User: The target is the Holliday junction resolvase RusA-like endonuclease from Actinomycetes.

Target sequence: MTTTTAVELVLDDIVATRLVSGNRRIHHMVRAQVCAYWRKLAHDAAITAYGTADAGEAWHRRARIVITARFPDKRRRDVSNLYPYVAKPLVDGLIDARVLPDDDDLHVIGPDLRRDPDRGPHRLTIRIEDLA

Starting minibinder: MDFSEFSDEQIEEMRERLVRKLAAEPGYARRLSRLSPEELRREFADFVRHAKELPGDEAREQMALFFEMVPPEEARVFYRAVRA

Structure prediction before any mutation:
Amino acid sequence: MTTTTAVELVLDDIVATRLVSGNRRIHHMVRAQVCAYWRKLAHDAAITAYGTADAGEAWHRRARIVITARFPDKRRRDVSNLYPYVAKPLVDGLIDARVLPDDDDLHVIGPDLRRDPDRGPHRLTIRIEDLA
Amino acid sequence: MDFSEFSDEQIEEMRERLVRKLAAEPGYARRLSRLSPEELRREFADFVRHAKELPGDEAREQMALFFEMVPPEEARVFYRAVRA
């Protein structure tokens, strides 16, 4: 029996063009807008799932984070390229929502990026597994 | 494009729209708030130059992000120019 301490945030209806590969050299204005998009999306999803935390509190002291990306096709992709402009901002959004106190190695294991083996409209799923 | 055709007022409206979109990126938003209108024209022109060097799909997508910041009354003119 697995515990019920893992939370999954499902990001549907995402803007697929904001899934920007980290190996692309993009203008800092675009980078800032893309990062802001993902950071807000994760924040809002976390607030919906957890609610607003008490001042100075976080929902988890320490967690493992897995981000799974679903694509509408089976084209080969290196999803690790989504770290700098997608995964990192997503974690920043979780910190903004007080899911975790900070994103350093004392509080976060990961994020680990994975590809959903099933096809479907673009989706990101953020799994947050409590480790404390 | 060098944005000389945009008034300082229009440039300020574009700044406000961009800063609002960057609420989650306060460092860059703060930097933008400190630019003069002329410096901001150069920032926008640099973005457009960069976007035009991209492959077609990527160029369109980055330009779409930029057009979200253009005042509505001017967006039609720039949108037509980009699509032509």

All structures and binding effects here are computed, not measured. What does the binder mutation H50R do?

Advisor: Predicted binding is weaker. In the parent, H50 on helix 3 rests against the target's I26 and H27 and hydrogen-bonds to the backbone of H27. A long, flexible arginine may fit this loop less well than a compact ring, but the variant cannot be placed reliably on the target, so its contacts are unknown.

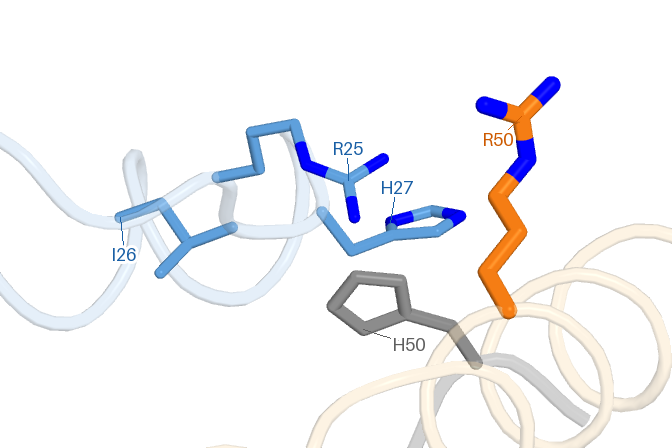
H50R beside target residues R25, I26 and H27, with the old side chain gray, the new one orange and the target's residues blue. Each close-up shows one of several predicted models, with close polar atoms joined by dashes; some don't hold up in repeat predictions, and the text doesn't count them.

User: What about R31T, D46S and A51V together?

Advisor: They are predicted to boost binding greatly, and this variant becomes the parent. On helix 3, S46 keeps the hydrogen bond that D46 makes to the target's H27, now with a smaller, neutral side chain. T31 gives up a faint contact with the target's H28, and position 51 has no lasting contact either way.

Elsewhere, the binder's F47 gains a backbone hydrogen bond to H27, and its E25 and E53 form salt bridges with the target's R39 and R25, respectively, while a few packing contacts disappear. The binder may be seated better, but no single mutation can take the credit.

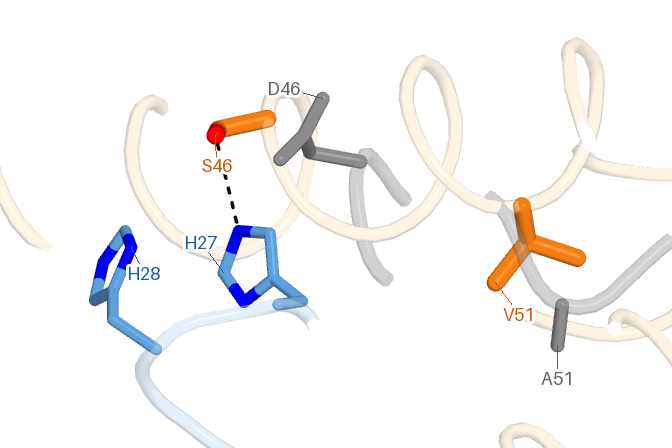
D46S and A51V near target residues H27 and H28.

User: How does the combination of L22F, E25D and E43R fare?

Advisor: It is predicted to bind much more weakly. F22 on helix 1 keeps leucine's contacts with the target's A32 and Q33 and adds A36. In the following loop, the shorter D25 still pairs with the target's R39 but no longer lies against A32, C35 and A36. R43 loses glutamate's hydrogen bond to the target's H28, and the binder's Y28 loses its packing against H28 and M29. Any of these changes could contribute.

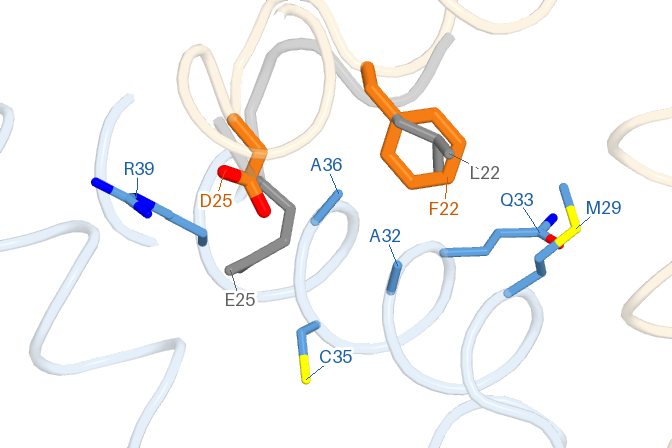
L22F and E25D with target residues M29, A32, Q33, C35, A36 and R39.

User: And E25R with Q62L and L65P?

Advisor: Predicted binding is far weaker, and the variant has no dependable bound structure, so only the parent offers clues. Arginine at 25 would put a positive charge beside the target's R39. Leucine cannot reproduce the hydrogen bonds from Q62 to the backbone of the target's R25 and H27. Proline may distort helix 4 where L65 meets the target's R18, V30 and Q33.

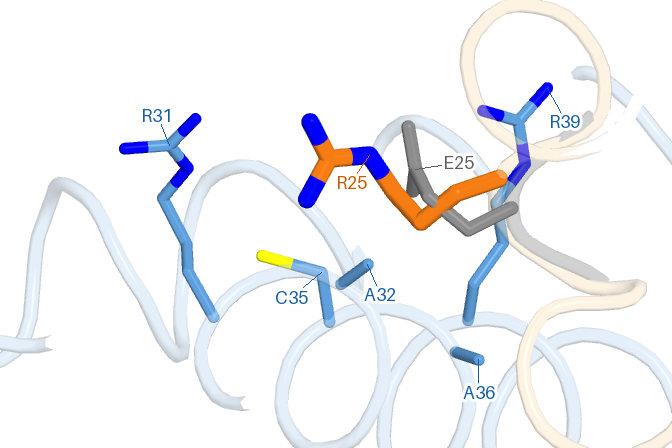
E25R laid onto the parent's pose, near target residues R31, A32, C35, A36 and R39.

User: What happens with E25V, Y28L and L65E?

Advisor: These are predicted to diminish binding sharply, again leaving the placement uncertain. Valine cannot form the salt bridge to the target's R39. Leucine removes the helix 2 ring that covers the target's H28, M29 and A32, and glutamate brings a charge to where L65 touches the target's nonpolar V30. Each is a plausible cost.

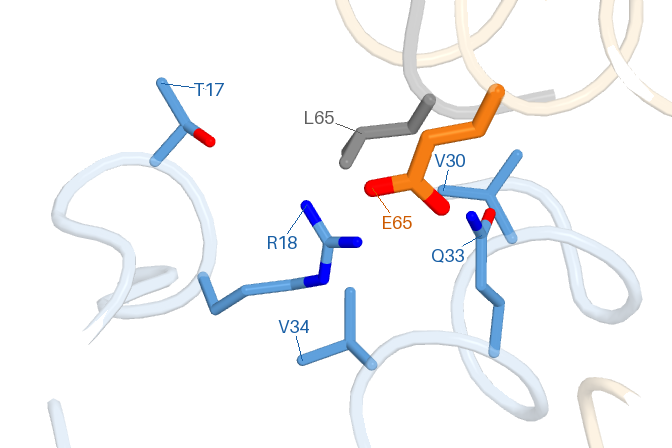
L65E laid onto the parent's pose, near target residues T17, R18, V30, Q33 and V34.

User: What does E61L do alone?

Advisor: Predicted binding is about the same, so the parent stays. This helix 4 position trades a salt bridge with the target's R24 for packing against its T17. The two may offset each other, or neither may matter much.

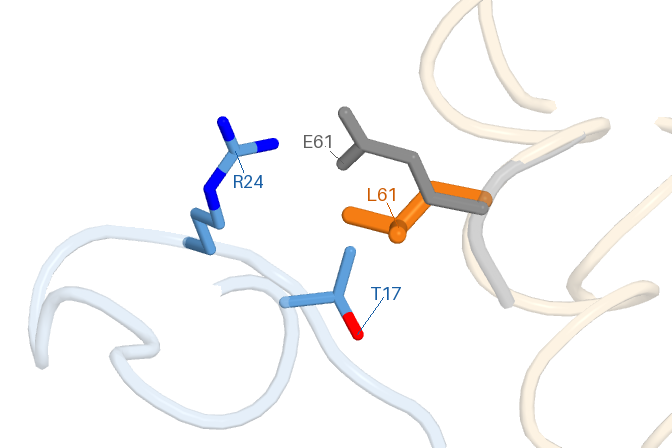
E61L with target residues T17 and R24.

User: What about P71E?

Advisor: The variant is predicted to bind more tightly and becomes the parent. Position 71 sits in the loop after helix 4, and neither residue makes a lasting contact with the target. The binder's E53 even loses its salt bridge to the target's R25, so the contacts do not explain the gain. A change in loop flexibility, or extra negative charge near an arginine-rich target, might be responsible.

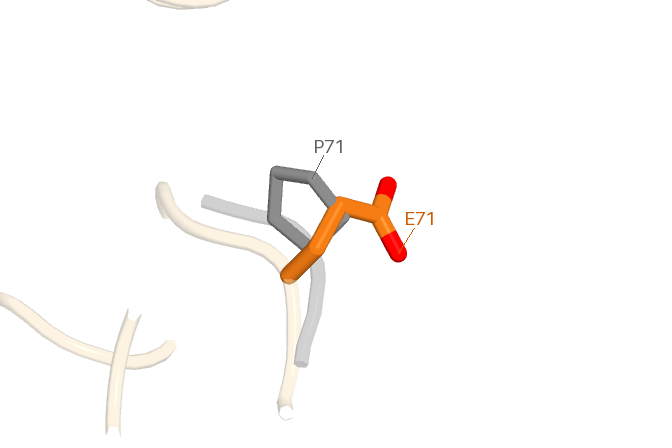
P71E, with no target residue close enough to be drawn.

User: How does E61L behave in this new parent?

Advisor: It again leaves predicted binding essentially unchanged. Here E61 only grazes the target's R24, and leucine once more settles against T17. The position seems to accept either a charged or a nonpolar side chain.

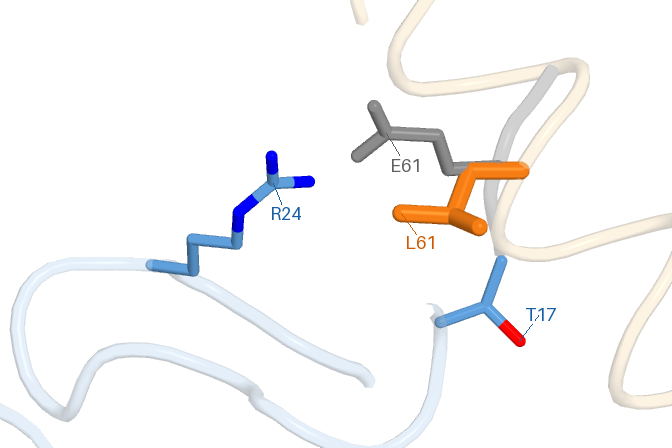
E61L alongside target residues T17 and R24.

User: What do L22G, E25I and F47M do together?

Advisor: They are predicted to diminish binding severely. Glycine leaves no side chain to cover the target's A32 and Q33. I25 touches the target's C35 and A36 but cannot pair with R39. M47 keeps the backbone hydrogen bond and packing with the target's H27, yet loses V30. The binder's F66 also comes away from the target's M29, so the damage may be spread across the site.

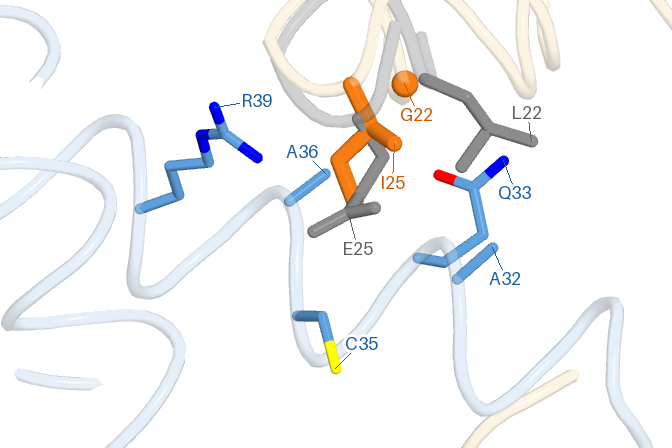
E25I and L22G with target residues A32, Q33, C35, A36 and R39.

User: And L22K by itself?

Advisor: Predicted binding is much weaker. Lysine still touches the target's A32 but loses Q33, and the binder's A24 loses contact with the target's K40. New polar contacts elsewhere do not compensate. This single mutation suggests that leucine's branched, nonpolar shape suits this face of the target helix far better than a flexible, charged chain.

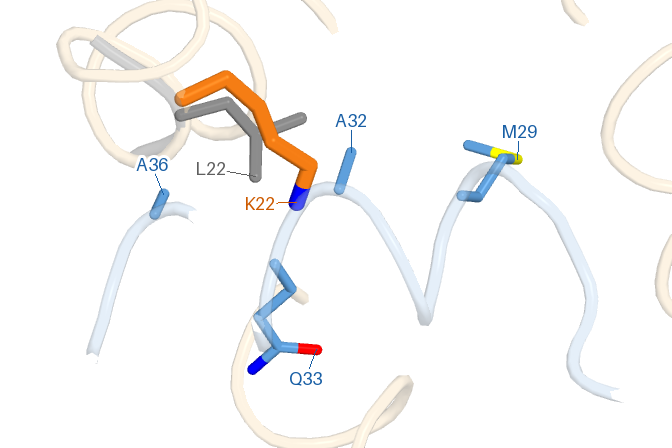
L22K with target residues M29, A32, Q33 and A36.

User: What about E12A, K21R and V70F?

Advisor: This variant is predicted to bind about as well as the parent. On helix 1, K21 only brushes the target's A36, and arginine makes no lasting contact. Positions 12 and 70 do not engage the target before or after, which probably explains the tolerance.

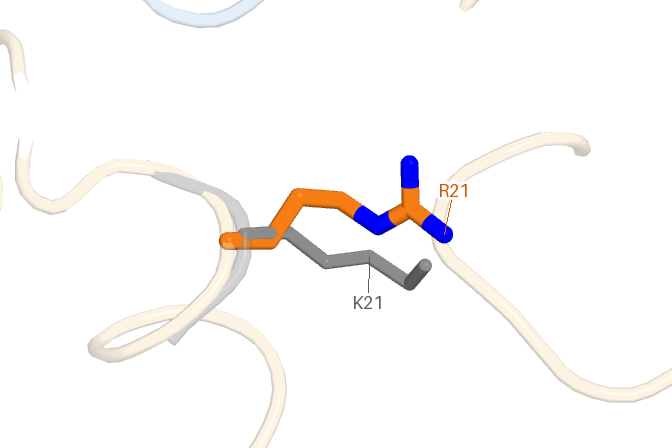
K21R, with no target residue near enough to be drawn.

User: What if E12A is the only mutation?

Advisor: There is no appreciable change in predicted binding. Neither glutamate nor alanine at 12 has a steady partner on the target. The salt bridge from the binder's E53 to the target's R25 returns without evident benefit, suggesting that it is dispensable.

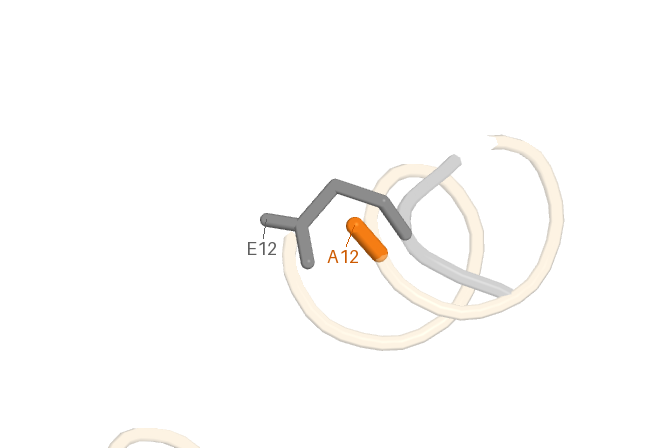
E12A, with no target residue close enough to be shown.

User: What does M69D do?

Advisor: It is predicted to bind far more weakly. M69 on helix 4 lies against the target's Q33, whereas aspartate makes no lasting contact. The binder's L65 also loses its backbone hydrogen bond with Q33, and new contacts from K21 to that glutamine do not make up the loss. A short, charged side chain probably cannot replace methionine's long nonpolar reach.

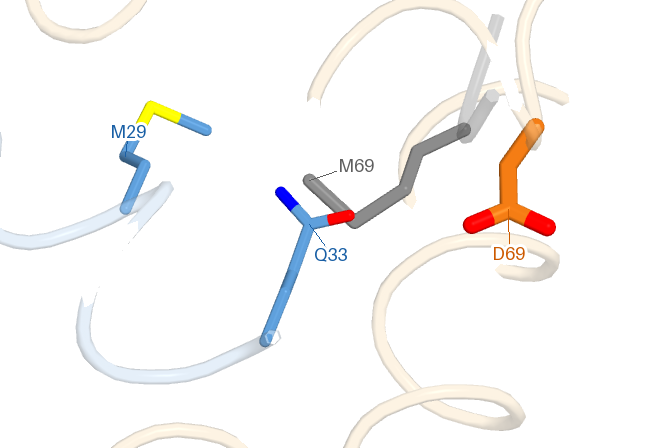
M69D with target residues M29 and Q33.

User: How do L22Y, E43R and E58D fare?

Advisor: Predicted binding is weaker. Y22 keeps the packing against the target's A32 and Q33 and adds a hydrogen bond to the backbone of M29. R43 touches the target's H28 but loses the hydrogen bond, while D58 holds the salt bridge to the target's R24 but loses the packing. Both variants pairing an aromatic residue at 22 with E43R fall behind, so those two effects cannot be separated.

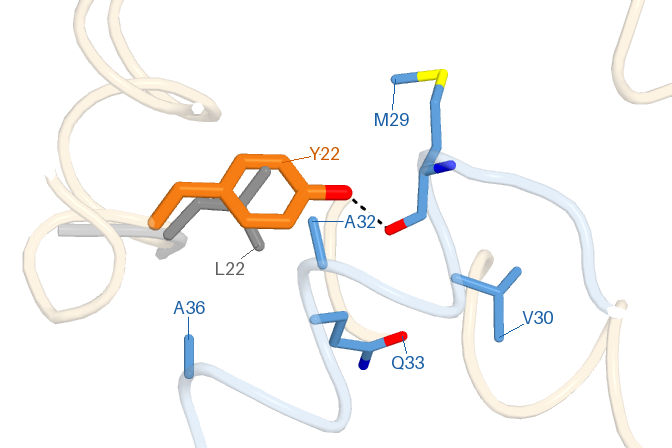
L22Y with target residues M29, V30, A32, Q33 and A36.

User: And E61L combined with V70F and Y79W?

Advisor: Predicted binding holds roughly steady. L61 only skims the target's T17 and R24, and neither position 70 nor position 79 on helix 5 engages the target with either side chain. The binder's F66 gains contact with the target's V30, to no clear effect.

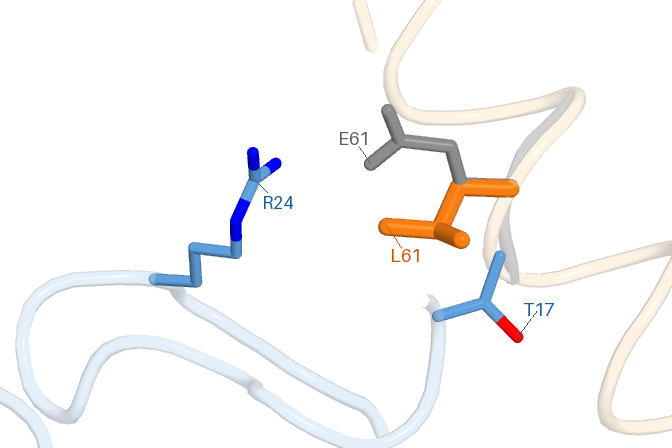
E61L near target residues T17 and R24.

User: What about E58Q, Q62M and E68Q?

Advisor: This set is predicted to diminish binding. All three lie on helix 4. Q58 still rests on the target's R24 but loses the salt bridge, and Q68 exchanges a salt bridge with the target's R18 for hydrogen bonds to R18 and Q33. M62 touches the target's I26 and V30 but gives up the hydrogen bonds to the backbone of R25 and H27. Together, the neutral and nonpolar replacements seem a poorer match for this basic surface.

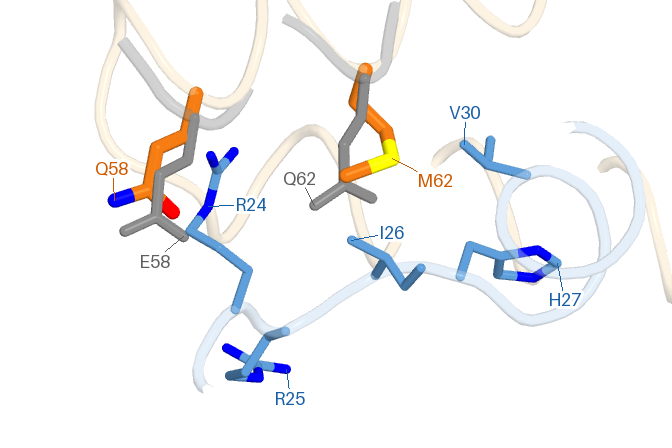
Q62M and E58Q with target residues R24, R25, I26, H27 and V30.

User: What happens with E25I, F44M and F47W?

Advisor: The variant is predicted to bind more weakly. I25 again touches the target's C35 and A36 while losing A32 and the salt bridge to R39. On helix 3, M44 loses phenylalanine's contact with the target's M29, and W47 stays on H27 but loses V30. The lost charge pair and reduced nonpolar packing could both matter.

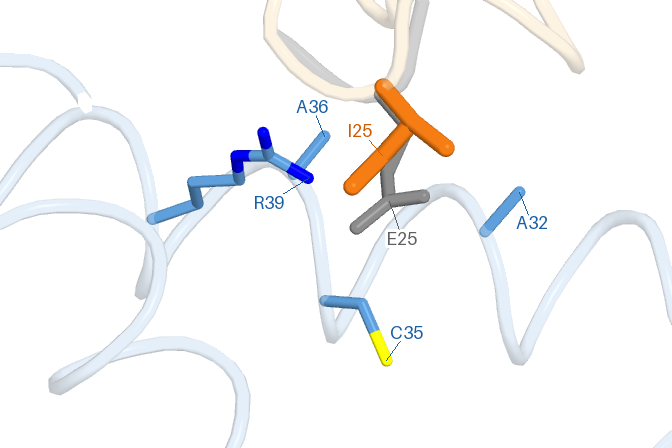
E25I with target residues A32, C35, A36 and R39.

User: What does S46M do?

Advisor: Predicted binding is far weaker. Methionine loses serine's hydrogen bond to the target's H27 and makes only glancing contact with H27 and H28. The neighboring binder residue F47 loses its backbone hydrogen bond to H27 too. Both aspartate and serine can bond to this histidine, so the position appears to need a short polar side chain.

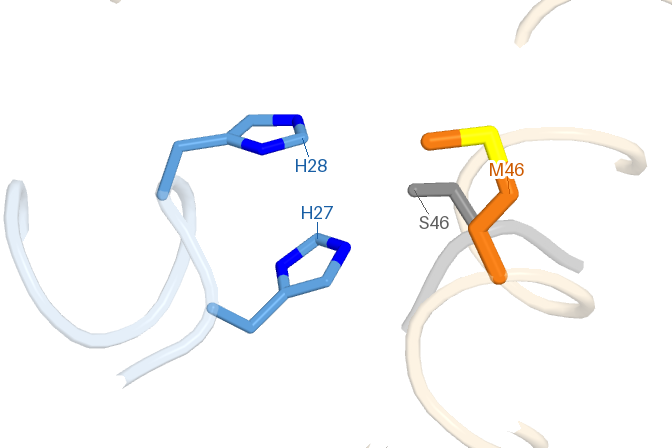
S46M with target residues H27 and H28.

User: And E68D?

Advisor: Predicted binding stays about level, and the mutation is not kept. Aspartate preserves the salt bridge with the target's R18, and the binder's L65 adds a contact with T17. Either acidic side chain apparently reaches the arginine.

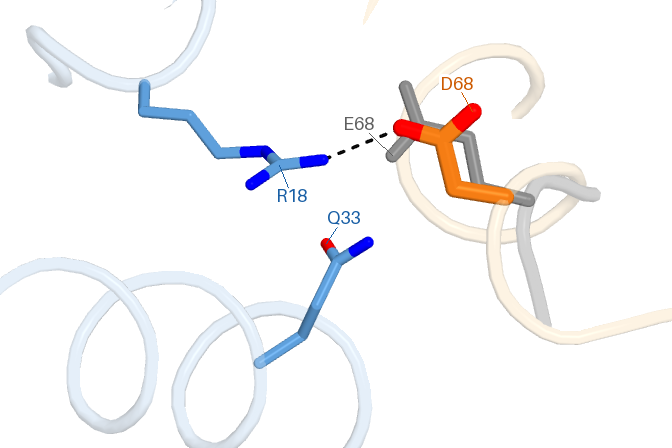
E68D with target residues R18 and Q33.

User: Which design comes out best, and what does this target want from a binder?

Advisor: The best carries R31T, D46S, A51V and P71E. It is predicted to bind much more tightly than the starting design, with a confidently modelled interface.

Final sequence: MDFSEFSDEQIEEMRERLVRKLAAEPGYARTLSRLSPEELRREFASFVRHVKELPGDEAREQMALFFEMVEPEEARVFYRAVRA

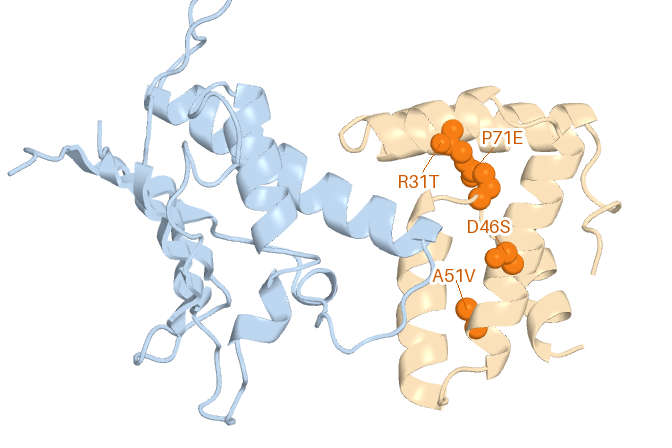
The final complex, with the target pale blue, the binder pale orange and the side chains that differ from the start as orange spheres.

The predictions favor nonpolar coverage of the target helix from M29 to Q33, supplied by the binder's L18, L22, Y28, F44, F47, L65, F66 and M69. Single mutations support leucine at 22 and methionine at 69 most directly. At the target's R25 to H27 loop, they favor hydrogen bonding from a small serine at 46, histidine at 50 and, less certainly, glutamine at 62. The binder's E43 adds a hydrogen bond to the target's H28.

Around this core, the predictions favor acidic residues at binder positions 25, 58 and 68, facing the target's R39, R24 and R18, though the evidence comes mostly from combined mutations. Glutamate is preferred to proline at 71 despite making no steady contact, while positions 12, 21, 61, 70 and 79 tolerate the substitutions tried. The predictions argue against charged replacements at 22 and 69, a long nonpolar side chain at 46, arginine at 50, and combinations that strip away the acidic partners of the target's arginines.